An antibody Fv against a nucleotidyltransferase domain-containing protein

The binder covers the N-terminal helix and a neighbouring C-terminal strand of its target, a nucleotidyltransferase domain-containing protein from the Bacteroidota/Chlorobiota group. All structures and effects described here come from computation, with no experimental measurement.

Target sequence: MDKRTFKIIANYIEYIRGKNIPIKKAYLFGSYARNSYSTNSDIDLALILGELTPENKFDTQVQLLLLASDIDTRIEPHPFGLKDFNHSNPFASEIIKTGIEVL

Starting design: VH: QVQLVQSGAEVKKPGASVKVSCKASGYTFTDYVMQWVRQAPGQGLEWMGEIWPGTGETEYTENFKDRVTMTRDTSTSTVYMELSSLRSEDTAVYYCARTDLKNVLAYPMDVWGQGTLVTVSS VL: DIQMTQSPSSLSASVGDRVTITCGASENIRKRLNWYQQKPGKAPKLLIYGASNLADGVPSRFSGSGSGTDFTLTISSLQPEDFATYYCQNYNLDTMTFGQGTKVEIK

This is the structural model for those sequences.
Amino acid sequence: MDKRTFKIIANYIEYIRGKNIPIKKAYLFGSYARNSYSTNSDIDLALILGELTPENKFDTQVQLLLLASDIDTRIEPHPFGLKDFNHSNPFASEIIKTGIEVL
Amino acid sequence: QVQLVQSGAEVKKPGASVKVSCKASGYTFTDYVMQWVRQAPGQGLEWMGEIWPGTGETEYTENFKDRVTMTRDTSTSTVYMELSSLRSEDTAVYYCARTDLKNVLAYPMDVWGQGTLVTVSS
Amino acid sequence: DIQMTQSPSSLSASVGDRVTITCGASENIRKRLNWYQQKPGKAPKLLIYGASNLADGVPSRFSGSGSGTDFTLTISSLQPEDFATYYCQNYNLDTMTFGQGTKVEIK
């Protein structure tokens, strides 16, 4: 992961924490984690929250995406609940195996 | 056992160059930024610059940018710092240290090399 | 550039004393401040990160506090092995700055 990309991620995490969003962990995944990105690639971030319910997941994802636009429009946030981010979830399992922990 | 092992002490004449190595082990080399910090005898710590081992990107302080070159070899997990046009004021212990980018609170240098004494004398 | 100013430059204290070292930043650095201990002839060692978080393996007599521009390292009961020089440090992903150091001598 290059310095510019890390600074974008770090600024985003700091910004959303300043909005009192309870992030416990974060992973970079996708093309940026594989070092196979282009200028049009999304910066895919898994954001592990202390609490995320099926009832608030969509609104939370919309909030995180809107806040991403204040930092860098390439950021694509993917919220997870702490209890759902484990090897029983196929998407989470792939991120744990192949992603880069950034928080 | 995360560790950084540096090359041995060197004695140089003014105007020469020195190249110090720092070999990383026990962790994924490309996941941490490598810093170079020097300390003249009886003096404080002075940051020289950094290298991002995944990309080879470097950042040098103004005081060193014209004389320092940092490189890495990902196949050997080794960082190199080369300082040219040496002066007696460059006599110091040179440290490598890794920055923990996962510690977003303050990005501390959690592991340091043992230091390399470089002596510049006529 | 951010300047880091430590006080005092040196001190002498007895075993069991409470020791306080301060570090001032020239601008608001929030909690982006680390403390290092360096014994003679050794590399620096991380003590405290993010102003107040004790690094692994560091004795609980060490503590840190502060935010913004004013930071403090405290040793609650000084031990003979605490004879060392202490440095504060800021790093913001662009620049790194150290304080000038505080030498602690055991009386």

Numbering runs sequentially along each chain rather than following an antibody scheme. Each mutant is made from, and compared with, the best design so far, called the baseline.

Light-chain Arg30 forms a salt bridge with target Glu14, while light-chain Leu93 packs against target Phe6 and Lys7 and hydrogen-bonds to Lys3 through its backbone. What does Arg30Lys/Leu93Tyr do?

Result: The modelled interaction gets stronger, and this mutant becomes the baseline. Lys30 keeps the salt bridge. Tyr93 lies along target Lys7, Ala10 and Asn11 and hydrogen-bonds to Glu14, while heavy-chain Val104 and Leu105 gain contacts with the helix. Tyrosine's longer reach may help, though the substitutions are not tested separately.

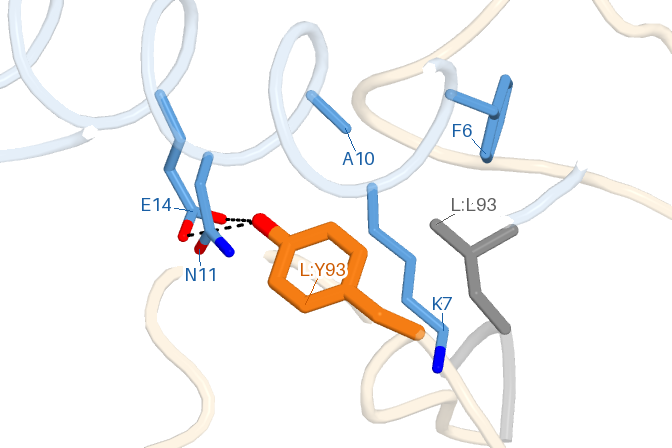
Light-chain Leu93Tyr near target Phe6, Lys7, Ala10, Asn11 and Glu14, with the old side chain gray, the new one orange and target residues blue. Here and below, any dashes link polar atoms that lie close in one sampled model; some don't hold up in repeat predictions, and the text doesn't count them.

Heavy-chain Leu101, in CDR-H3, rests on target Phe6, and light-chain Asp94 pairs with target Lys7. How does Leu101Glu/Asp94Glu fare?

Result: It is predicted to weaken binding and is dropped. Glu94 retains the salt bridge and Glu101 touches target Met1 and Phe6, but light-chain Tyr93 loses contact with Lys7. A carboxylate against a nonpolar ring is one plausible cost.

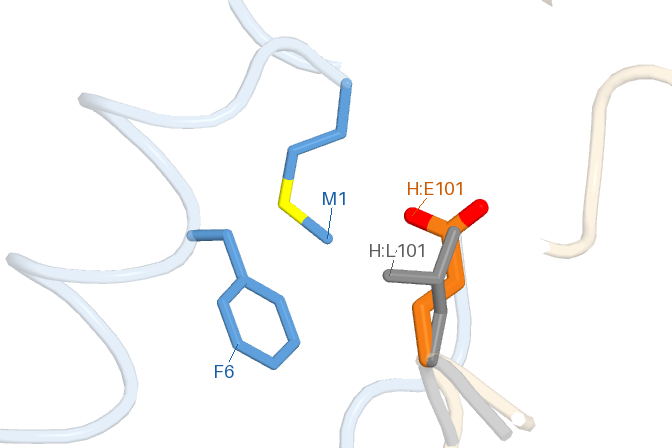
Heavy-chain Leu101Glu beside target Met1 and Phe6.

Light-chain Lys31, in CDR-L1, has no steady contact with the target. What is the effect of Lys31Tyr?

Result: The substitution is predicted to be neutral, and the baseline stands. The tyrosine also finds no lasting partner, which probably explains the lack of change.

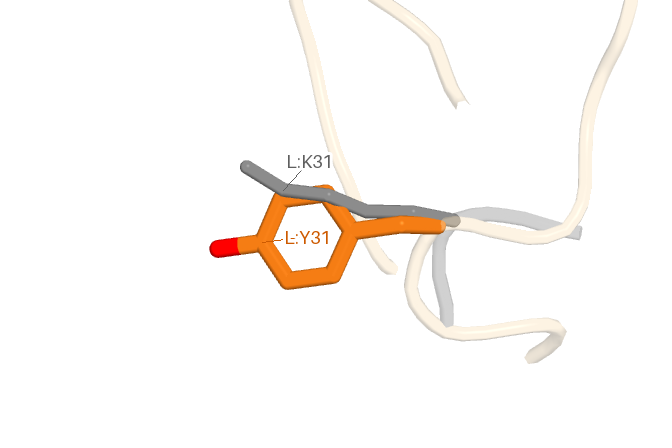
Light-chain Lys31Tyr, with no target residue close enough to draw.

What happens when heavy-chain Leu101, which packs against target Phe6, undergoes the single substitution Leu101Pro?

Result: The modelled interaction gets weaker, so leucine stays. Pro101 still touches Phe6, and heavy-chain Lys102 gains contact with target Ile100. Proline may cover the ring less well or constrain the loop unfavorably.

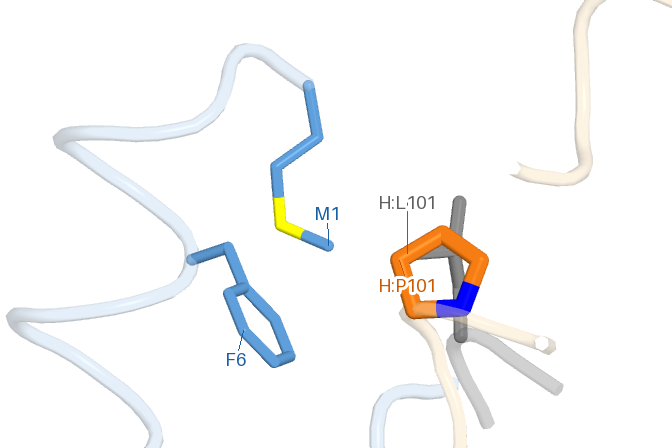
Heavy-chain Leu101Pro beside target Met1 and Phe6.

Light-chain Tyr93, in CDR-L3, lies against target Lys7, Ala10 and Asn11 and hydrogen-bonds to Glu14. What follows from Tyr93Ile?

Result: This is predicted to be deleterious and is not kept. Isoleucine touches only Lys7. Shorter and lacking a hydroxyl, it apparently cannot replace tyrosine's coverage of the helix.

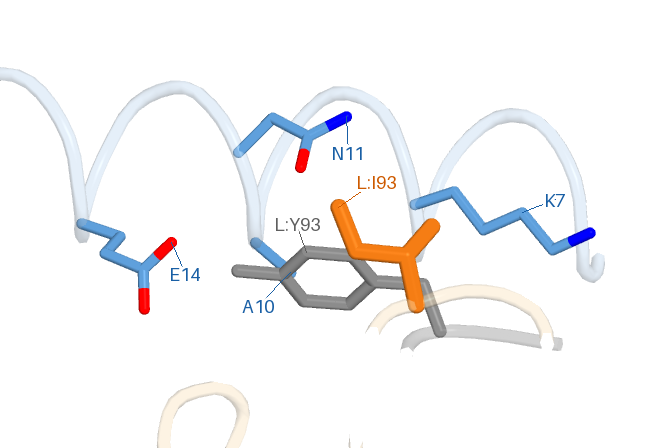
Light-chain Tyr93Ile near target Lys7, Ala10, Asn11 and Glu14.

Heavy-chain Pro53, in CDR-H2, makes no lasting target contact. What does Pro53Thr do?

Result: It is predicted to strengthen binding and joins the baseline. Thr53 stays clear of the target too, so contacts do not explain the gain. It might let the loop position neighbouring Trp52 more favorably.

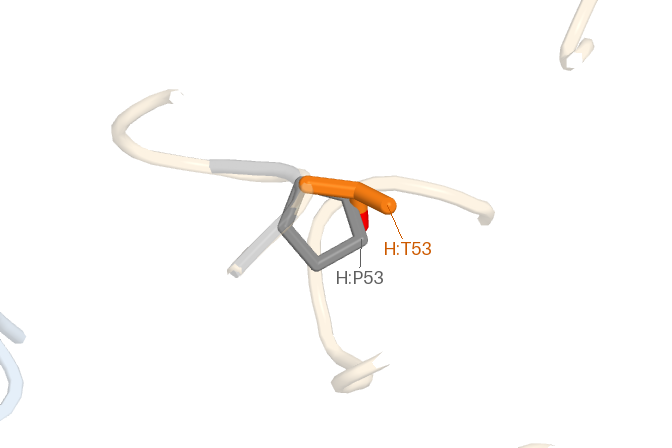
Heavy-chain Pro53Thr, with no target residue near enough to show.

Heavy-chain Glu57 hydrogen-bonds to the backbone of target Lys3, and heavy-chain Glu59 forms a salt bridge with its side chain. How does Glu57Ala/Glu59Leu compare?

Result: The modelled interaction gets much weaker, and both glutamates stay. Ala57 has no steady contact and Leu59 only grazes Lys3. Heavy-chain Thr55, Lys102 and Val104 also lose contacts. Removing two polar partners from the lysine probably loosens the wider interface.

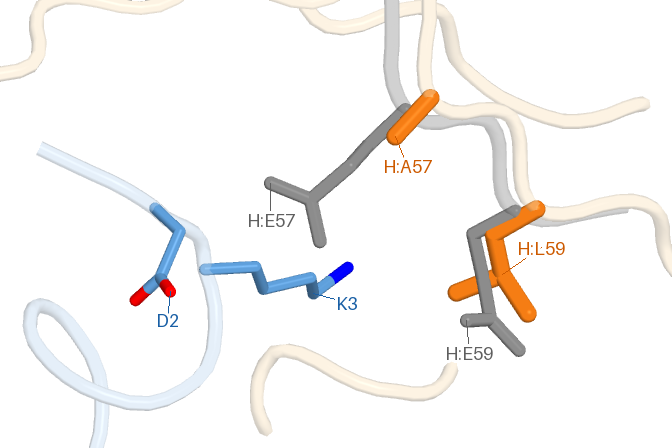
Heavy-chain Glu57Ala/Glu59Leu near target Asp2 and Lys3.

Heavy-chain Glu50 also forms a salt bridge with target Lys3, while heavy-chain Tyr107 packs against target Phe6. What comes of Glu50Thr/Tyr107Lys?

Result: The pair is predicted to be strongly deleterious and is discarded. Thr50 makes no steady contact, and heavy-chain Glu59 switches from target Lys3 to Lys7. Lys107 still touches Phe6 but brings a charge beside it. Either the lost salt bridges or the lost aromatic ring could be responsible.

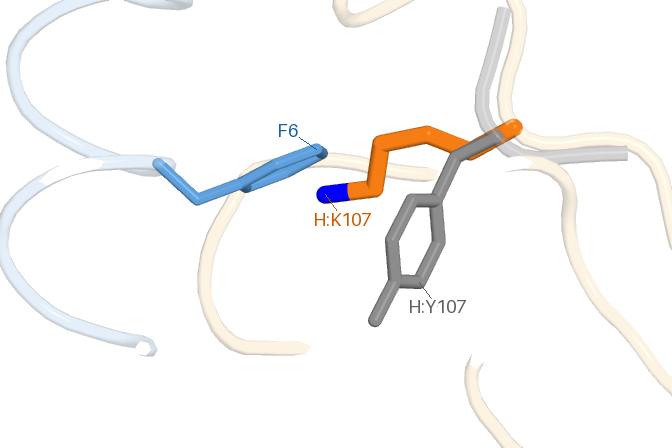
Heavy-chain Tyr107Lys beside target Phe6.

Heavy-chain Tyr107 rests on target Phe6, and light-chain Arg32 pairs with target Glu14. What is expected of Tyr107Ile/Arg32Asp?

Result: Predicted binding weakens sharply, leaving the baseline unchanged. Ile107 maintains contact with Phe6, but Asp32 puts a negative charge near Glu14. Turning attraction into repulsion is a likely cause, although losing the tyrosine may contribute.

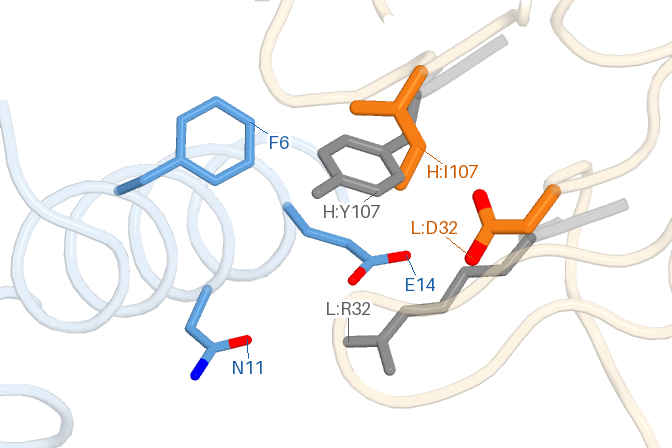
Light-chain Arg32Asp and heavy-chain Tyr107Ile near target Phe6, Asn11 and Glu14.

Heavy-chain Trp52 spans target Asp2, Lys3 and Phe6, and heavy-chain Leu101 also touches Phe6. What does Trp52Gly/Leu101Ile do?

Result: It is predicted to weaken binding greatly and is set aside. The model cannot place this mutant reliably on the target, so its contacts are unknown. Losing the broad indole ring seems more disruptive than exchanging leucine for its isomer, but that is an inference.

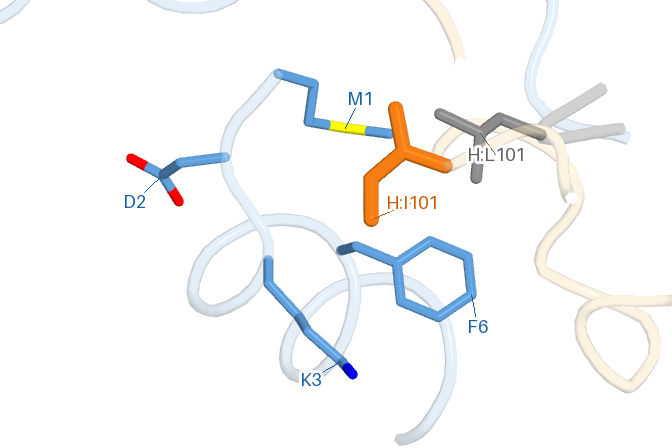
Heavy-chain Leu101Ile near target Met1, Asp2, Lys3 and Phe6.

Heavy-chain Lys102 and Val104 make backbone-to-backbone hydrogen bonds with target Leu103 and Val102, respectively. Val104 also packs against target Phe6, Ala10, Ile13 and Val102. How does Lys102Arg/Val104Ile fare?

Result: The modelled interaction gets weaker, and neither substitution is kept. Arg102 touches target Glu101, and Ile104 gains Ile9 while losing Ile13. Both backbone bonds disappear, suggesting that the larger side chains disturb the loop's pairing with the target strand.

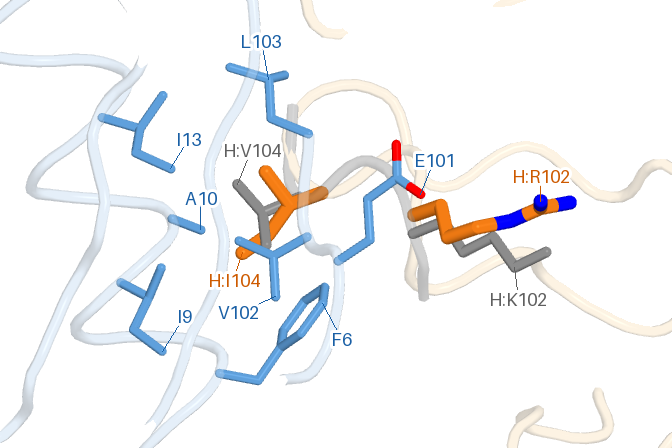
Heavy-chain Lys102Arg/Val104Ile among target Phe6, Ile9, Ala10, Ile13, Glu101, Val102 and Leu103.

Heavy-chain Thr53 has no steady target contact, whereas heavy-chain Leu101 touches target Phe6. What is the effect of Thr53Pro/Leu101Ile?

Result: This mutant is predicted to be deleterious, so the baseline holds. Pro53 stays clear of the target, and Ile101 touches target Met1 and Phe6. Heavy-chain Lys102 and light-chain Tyr93 lose backbone hydrogen bonds to target Leu103 and Lys3, respectively. Restoring proline undoes an earlier gain, so isoleucine need not be at fault.

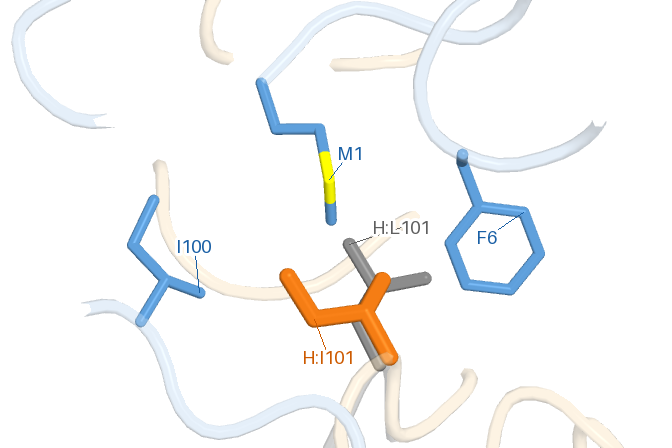
Heavy-chain Leu101Ile near target Met1, Phe6 and Ile100.

Neither heavy-chain Ala106 nor light-chain Lys31 contacts the target steadily. What happens with Ala106Val/Lys31Tyr?

Result: The pair is predicted to be beneficial and enters the baseline. Val106 brushes target Phe6. Tyr31 packs against and hydrogen-bonds to target Glu14, while light-chain Lys30 loses its packing there. Because Lys31Tyr alone was predicted to be neutral earlier, its new contacts may depend on Val106 or on heavy-chain Thr53, adopted since.

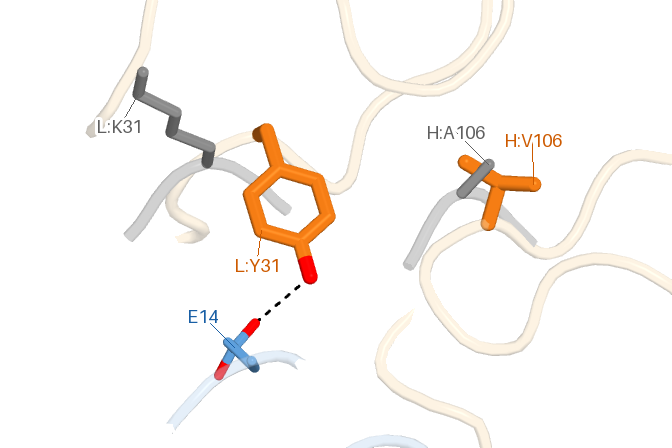
Heavy-chain Ala106Val and light-chain Lys31Tyr, shown with target Glu14.

Light-chain Tyr91, in CDR-L3, has no lasting partner on the target. What does Tyr91Phe do?

Result: Predicted binding is essentially unchanged, and tyrosine is retained. Phe91 makes no steady contact either, so the hydroxyl appears to matter little here.

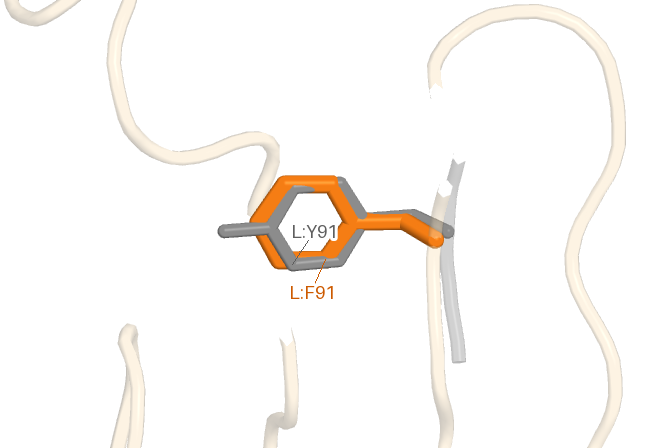
Light-chain Tyr91Phe, with no target residue within drawing range.

In the current baseline, light-chain Tyr93 packs against target Phe6 and Lys7, and its backbone hydrogen-bonds to Lys3. How does Tyr93Gln compare?

Result: The modelled interaction gets far weaker, and the mutant is rejected. Gln93 hydrogen-bonds to target Lys7 and Asn11 but gives up the packing, and heavy-chain Lys102, Val104 and Leu105 each lose a contact. Together with the isoleucine result, this suggests that a broad aromatic ring suits the position.

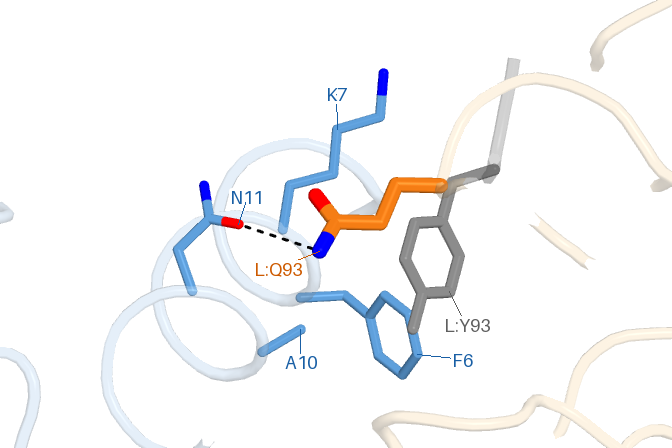
Light-chain Tyr93Gln near target Phe6, Lys7, Ala10 and Asn11.

The best design overall carries heavy-chain Pro53Thr/Ala106Val and light-chain Arg30Lys/Lys31Tyr/Leu93Tyr. Its interface is modelled with confidence, and it is predicted to bind much more strongly than the starting design.

Final design: VH: QVQLVQSGAEVKKPGASVKVSCKASGYTFTDYVMQWVRQAPGQGLEWMGEIWTGTGETEYTENFKDRVTMTRDTSTSTVYMELSSLRSEDTAVYYCARTDLKNVLVYPMDVWGQGTLVTVSS VL: DIQMTQSPSSLSASVGDRVTITCGASENIKYRLNWYQQKPGKAPKLLIYGASNLADGVPSRFSGSGSGTDFTLTISSLQPEDFATYYCQNYNYDTMTFGQGTKVEIK

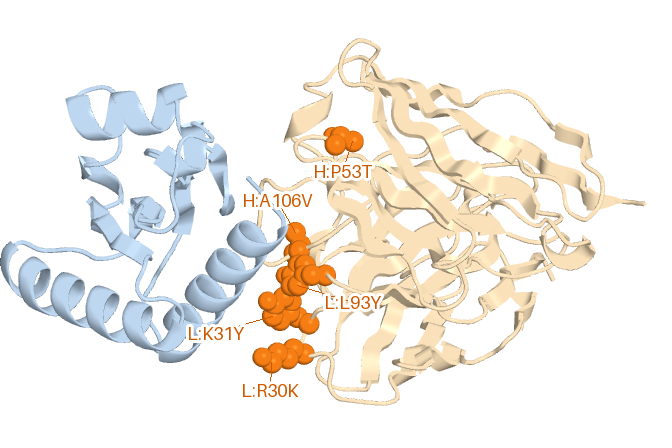
The whole final complex, with the target pale blue, the binder pale orange and side chains that differ from the start as orange spheres.

The predictions favor complementary charges at both ends of the covered helix. Target Lys3 and Lys7 are met by acidic side chains at heavy-chain 50, 57 and 59 and light-chain 94. Target Glu14 is met by light-chain Lys30 and Arg32, with a hydrogen bond from Tyr31.

Between them, target Phe6 is best served by aromatic and nonpolar partners: heavy-chain Trp52, Leu101 and Tyr107, and light-chain Tyr93. Heavy-chain Val104 and Leu105 cover the hydrophobic surface around target Ile13, while the backbones of heavy-chain Lys102 and Val104 pair with the target strand. Away from the contacts, threonine is favored over proline at heavy-chain 53.

The predictions argue against proline at heavy-chain 101 and against isoleucine or glutamine at light-chain 93. On the less direct evidence of paired substitutions, they also discourage removing acids around target Lys3, placing an acid near Glu14 or a charge against Phe6, stripping away heavy-chain Trp52, and enlarging heavy-chain 102 and 104 together.